# Editing a minibinder against an insect PITH domain-containing protein

The target was a PITH domain-containing protein from Hexapoda.

Target sequence: MPHGHSHGGGCEHEALGIENELEIGIHYSLYEKIDMNNVECLNEELEGSGKTVFKPYNERLNHDKYVKSDADEELLFNIPFTGNVKLKGIIIIGADDETHPKKMRLFKNRPKMTFDDTSASADQEFSLEKDANGVFEYSTKVVTFANVHHLSLHIPTNYGGESTTVYYIGLKGEFSEAHHHGVTICTYEARPNVSDHKNNLFDSVNHQIQ

Starting binder sequence: SEYYRRLYRRRLEELRPIIRYLKRRLEAARAAGDERAAAYYEGAYLRALHEFIRVKRLYEIALRQ

Predicted starting complex, target first:
């Protein structure tokens, strides 16, 4: 029986499961804010496979997009965001076997980490349950992860496999665009439709999300 | 070229068991509380893993040629 590691995830496969899936998908949208061209996954077997696990929640069971470790069981993801993130939760889907990750260590705002760098104290660590279906959400410490522009995710071990398999990494949280010039929204009343010709202004509601 | 592809592939295959051995030695040293052995095996493990990653990049370049 799951004792201290069963955190909710009551996925009901019928109507309630569909309702939970839609709600979960709305919250697990940070993959859209990843600077994908600069994602690294160290020790990936197939070049470029590590970034494919950052996908929409409704593709979490798509086994054609996955990463497998190469030399041994360790994986290290370097995940740059296109702005500032308040990270709230993570879902990890692996295989229902020995290749499933067993531990996950998080480092904020340390770009281009290597395995040498993982000897540092992690900002948070998790013991992972085997989860082939994405029913376990791992809550991050809110104050610690309030201002994340880069996340390193270290998988140091698995359940005894010679390699580690990951199908999905879901990131839940809030996004705000990096601020470099003030846009005075408070004078907005003079223009019924601020010419939002870039839509980026809506993505930069960052200063109001707190 | 085929020569470098075979050379790097062979090196990767040689390194895999070495890396796994060093990782097991490191885990055993940590479980025994042997800090001196753990520091030694951690260094050797990381050096071998770094070499694997470096050679893997060379292999990938050779595959595209």

Every structure and effect reported here came from computational prediction, not measurement.

## Round 1: L49→I, E60→F, I61→Q

On the binder's second helix, L49 rested against target F115, E60 lay against the like-charged target E47, and I61 had no lasting contact. The variant was predicted to bind far more tightly than the starting binder and became the working design.

I49 kept target F115 and added A71, while F60 covered target L46 and E47. Q61 stayed free. Binder R16 and I19 also reached target A71, though binder Y45 lost target E74. Relief of charge repulsion and better packing probably helped, but no edit was tested alone.

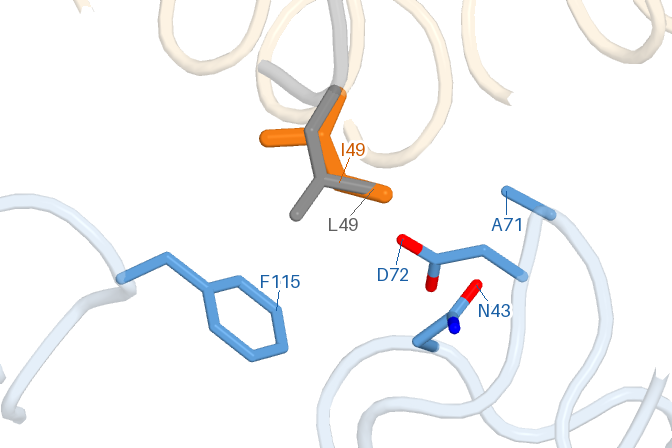
L49→I, with the old side chain gray, the new one orange, and target N43, A71, D72 and F115 blue. The close-ups each come from a single predicted structure, whose polar contacts are dashed; the discussion ignores those that don't recur across predictions.

## Round 2: Y45→R, L46→R, I49→K

In helix 2, Y45 hydrogen-bonded to target D72, L46 touched target F115 and D116, and I49 touched target A71 and F115. The edits appeared to have little effect on predicted binding and were not kept.

In a shifted pose, all three new residues formed salt bridges: R45 with target D72 and E73, R46 with target D116, and K49 with target D72 and E74. Binder K23 lost its bridges to those last two, so the new charges may largely have replaced existing pairings.

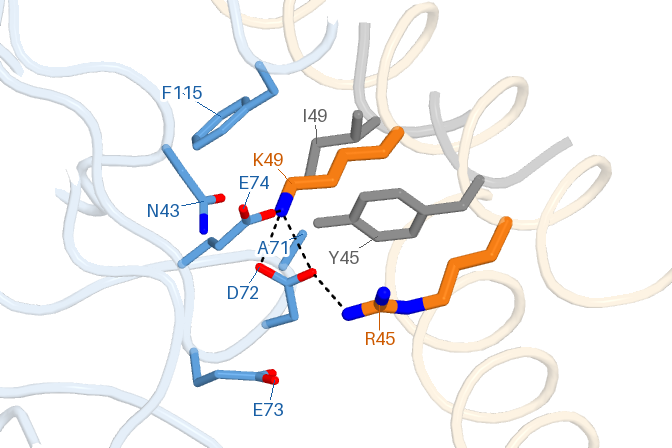
I49→K and Y45→R beside target D72, E73, E74 and F115.

## Round 3: R16→Y, H50→F, F60→N

R16, in helix 1, paired with target D70. In helix 2, H50 hydrogen-bonded to target D116 and the F115 backbone, and F60 covered target L46 and E47. This set was predicted to fall far short of the working design and was dropped.

No reliable pose emerged. Losing a salt bridge, hydrogen bonds and aromatic packing together was a plausible cause, though their shares could not be separated.

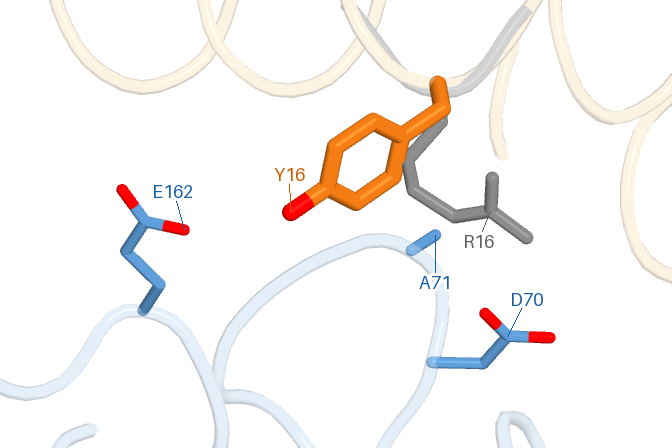
R16→Y laid onto the earlier pose, near target D70, A71 and E162.

## Round 4: E27→K, H50→N

E27, in helix 1, sat near the like-charged target E73, while H50 lay against target F115 and D116. The edits were expected to leave the binder better able to bind, and both entered the working design.

K27 formed a salt bridge with target E73, and the smaller N50 retained only a hydrogen bond to target D116. Binder K56 gained a bond to the target E44 backbone. Turning repulsion into attraction seemed the likeliest benefit, although N50 may have contributed.

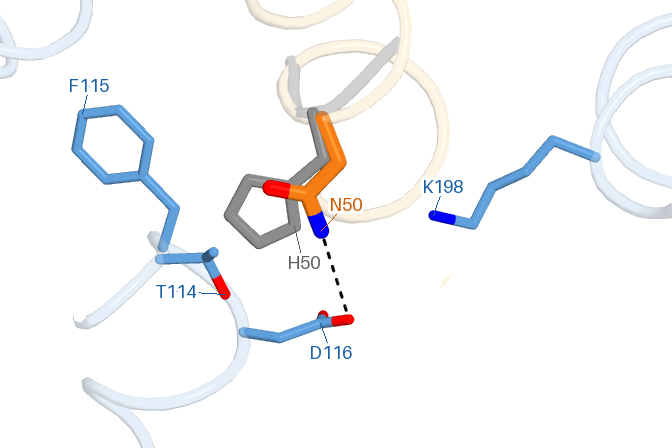
H50→N near target F115 and D116, with the old binder laid onto the new pose.

## Round 5: L15→F, Y21→R, R54→M

L15 and Y21 in helix 1 and R54 in helix 2 had no persistent target contacts. The prediction showed essentially no change from the working design, which was retained.

The replacements did not engage the target either, which probably explained the tolerance.

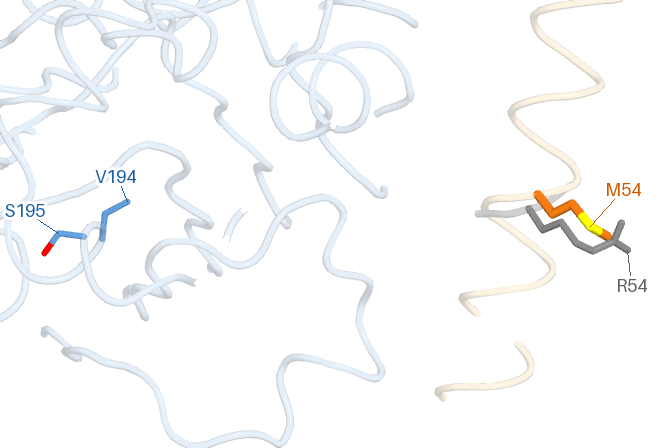
R54→M with target V194 and S195.

## Round 6: I18→S, Y40→N, K56→N

K56, in helix 2, bridged to target D70 and hydrogen-bonded to the target backbone at E44 and E45. Binder I18 and Y40 had no regular partners on the target. The modelled complex bound far less tightly, and the edits were discarded.

The pose shifted, and none of the new residues held a contact. Asparagine, short and neutral, probably could not replace lysine's links, though the other edits may also have unsettled the helices.

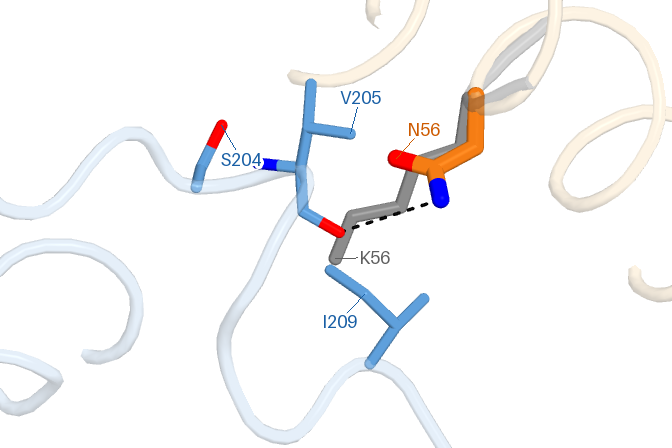
K56→N with target S204, V205 and I209, the old binder laid onto the new pose.

## Round 7: K56→R, R64→E

K56 linked target E44, E45 and D70, while R64, at the end of helix 2, paired with target E47. The edits appeared to impair predicted binding severely and were left behind.

In a shifted pose, R56 kept the backbone bonds but bridged to target E47 instead of D70. E64 found no partner. Either the redirected bridge or the added negative charge near an acidic loop could have been responsible.

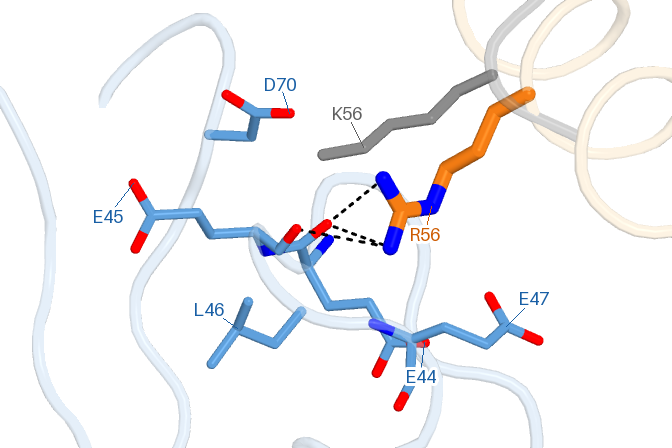
K56→R among target E44, E45, E47 and D70.

## Round 8: N50→H, F60→E, R64→Q

N50 hydrogen-bonded to target D116, and binder F60 and R64 both engaged target E47. In the prediction, this set greatly underperformed the working design and was not adopted.

The binder took a different pose, with H50 and Q64 unengaged and E60 near the like-charged target E73. Histidine had been accommodated at position 50 earlier, so suspicion fell on the more negative end of helix 2.

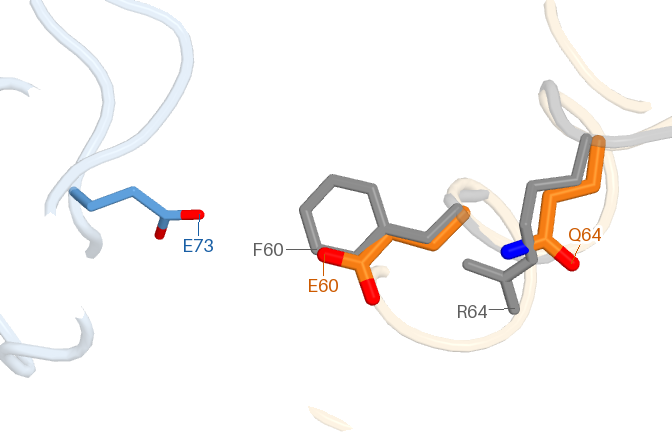
F60→E and R64→Q with target E73, the old binder laid onto the new pose.

## Round 9: R16→K, R47→K, R54→Q

R16 formed a salt bridge with target D70, whereas R47 and R54 in helix 2 made no lasting contact. The variant was expected to be about as able to bind, and the working design stood.

K16 preserved the bridge and also touched target A71, while K47 and Q54 stayed free. Positive charge at position 16 seemed to matter more than which residue supplied it.

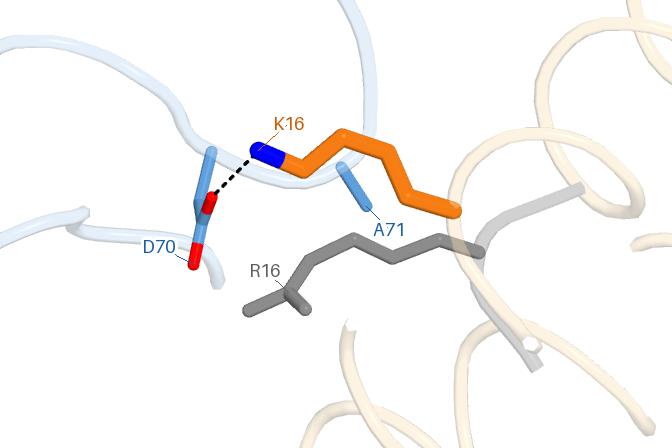
R16→K beside target D70 and A71.

## Round 10: R54→L, F60→V

R54 had no stable target partner, and F60 leaned on target E47. Computed binding was little changed from the working design, so neither edit was kept.

V60 still lay against target E47, and L54 remained unengaged. An aromatic ring was apparently unnecessary at position 60, where a smaller nonpolar side chain could serve.

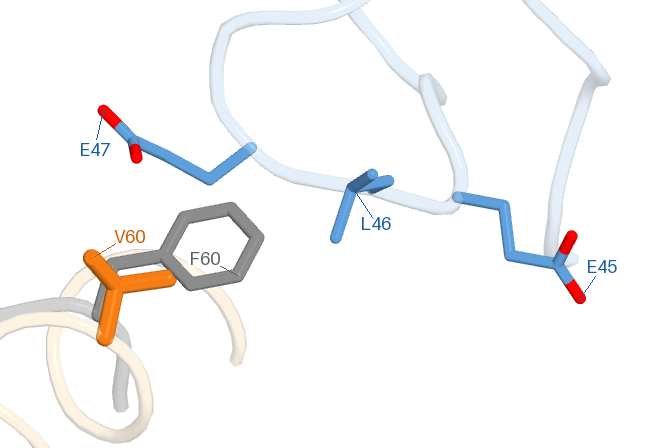
F60→V beside target E45, L46 and E47.

## Round 11: L15→F, A48→M, F52→M

F52, in helix 2, lay over target D70 and A71. Binder L15 and A48 held no target contacts. The variant was predicted to bind far more weakly and was set aside.

M52 reached the same partners, and F15 and M48 reached none. Elsewhere, despite some new packing, binder I19, R20 and R64 lost contacts with target D72, E162 and E47, respectively. Since L15→F had been tolerated in round 5, losing the rigid ring or adding bulk at position 48 may have disturbed the fit.

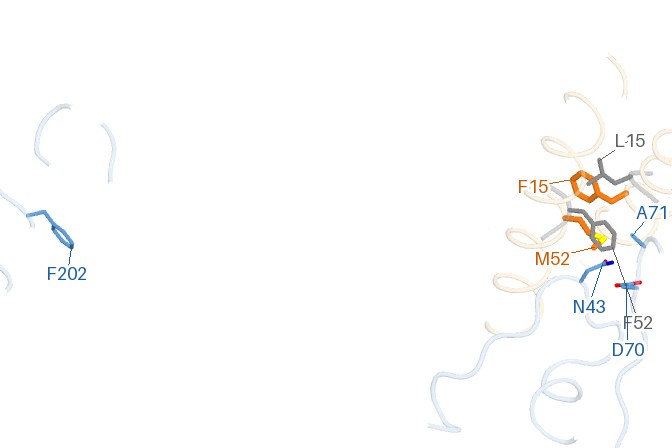
F52→M and L15→F with target N43, D70, A71 and F202.

## Round 12: A44→F, N50→R

In helix 2, A44 had no consistent contact and N50 hydrogen-bonded to target D116. The edits appeared to leave modelled binding about the same and were not carried forward.

R50 formed a salt bridge with target D116, while F44 stayed free. Exchanging one polar link for another apparently offered little net gain.

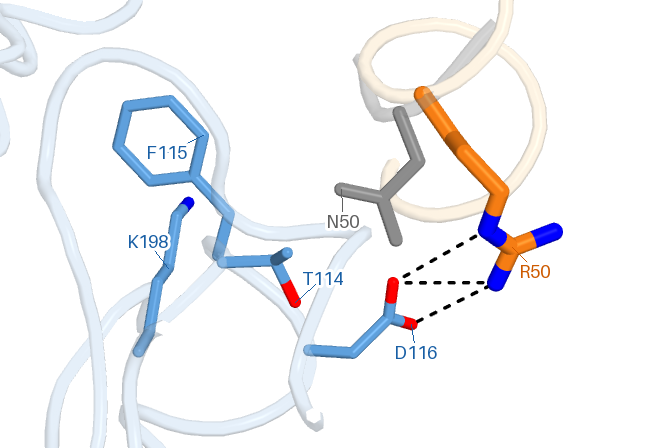
N50→R near target T114, F115, D116 and K198.

## Round 13: R54→K, R64→K

R54 was unengaged, and R64 paired with target E47. This pair of edits was predicted to roughly match the working design, which stayed in place.

K64 maintained the bridge, suggesting that either basic residue suited the site. K54 made no contact. Binder R20 lost its bridge to target E162 without an evident penalty.

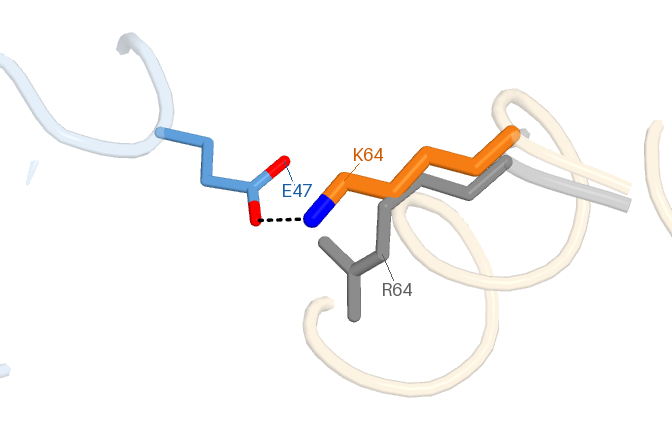
R64→K with target E47.

## Round 14: I19→F, I53→Y, R64→N

I19, in helix 1, nestled against target A71 and D72. Binder I53 met target L42 and F115, and R64 bridged to target E47. The edits were expected to leave the binder much less able to bind and were rejected.

The binder could not be placed with confidence. Larger aromatic residues may have crowded both isoleucine sites, but the loss of charge at position 64 was another possible cause.

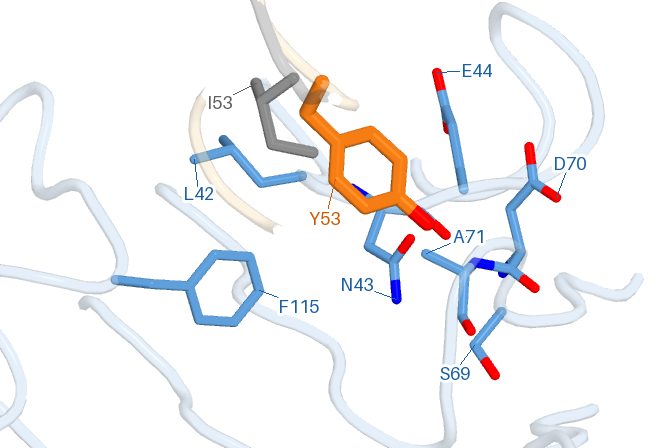
I53→Y laid onto the earlier pose, near target L42, N43 and F115.

## Round 15: N50→R, F60→E

N50 bonded to target D116, and F60 rested on target E47. The prediction marked a large regression from the working design, and the edits were dropped.

The pose changed, leaving R50 without a partner and E60 near the like-charged target E73. N50→R had been tolerated in round 12, so F60→E was the likelier cause, consistent with round 8.

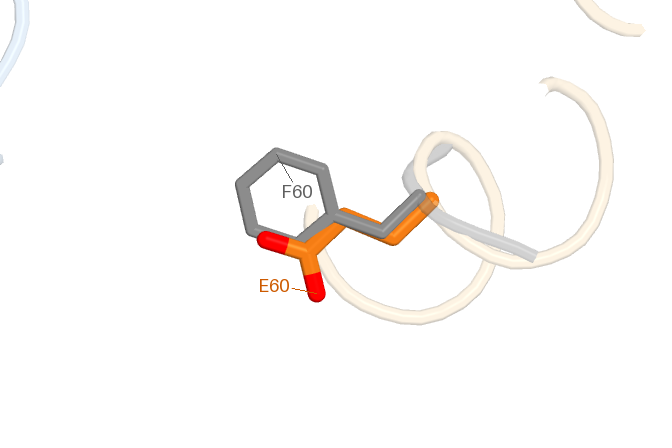
F60→E, with the old binder laid onto the new pose.

## The design with E27→K, L49→I, H50→N, E60→F and I61→Q

The best design overall carried the edits from rounds 1 and 4. It had a confidently modelled interface and was predicted to bind far better than the starting binder.

Final sequence: SEYYRRLYRRRLEELRPIIRYLKRRLKAARAAGDERAAAYYEGAYLRAINEFIRVKRLYFQALRQ

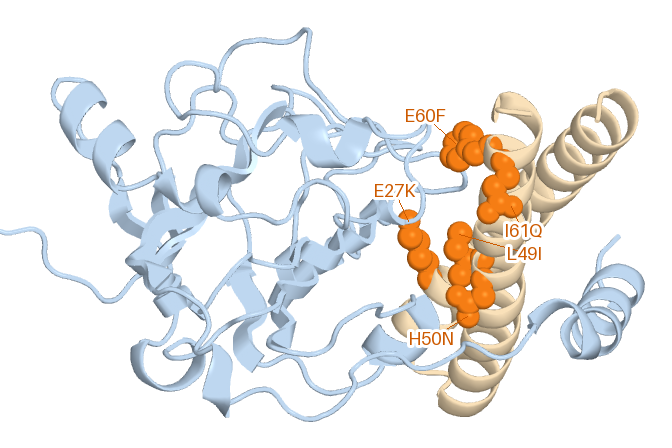
The final complex, with the target pale blue, the binder pale orange, and side chains that differ from the start as orange spheres.

## What the predictions favored

The predictions favored positive charges facing the target's acidic loops. Binder R16 and K56 met target D70, binder K23 and K27 met the target D72–E74 stretch, and binder R64 met target E47. Lysine or arginine served at positions 16 and 64. Lysine was the safest choice at 56, although its replacements always came with other edits.

Packing came from binder I19 and F52 around target A71, and from binder L46, I49 and I53 on target F115. Binder position 60 suited a nonpolar residue, phenylalanine or valine, and position 50 suited a hydrogen-bond donor for target D116.

The clearest thing to avoid was negative charge near the end of helix 2, especially at position 60. Sets that enlarged the isoleucines at 19 and 53 or replaced F52 also fared poorly. Extra basic residues around already paired acids, and edits confined to positions without target contacts, brought no predicted gain.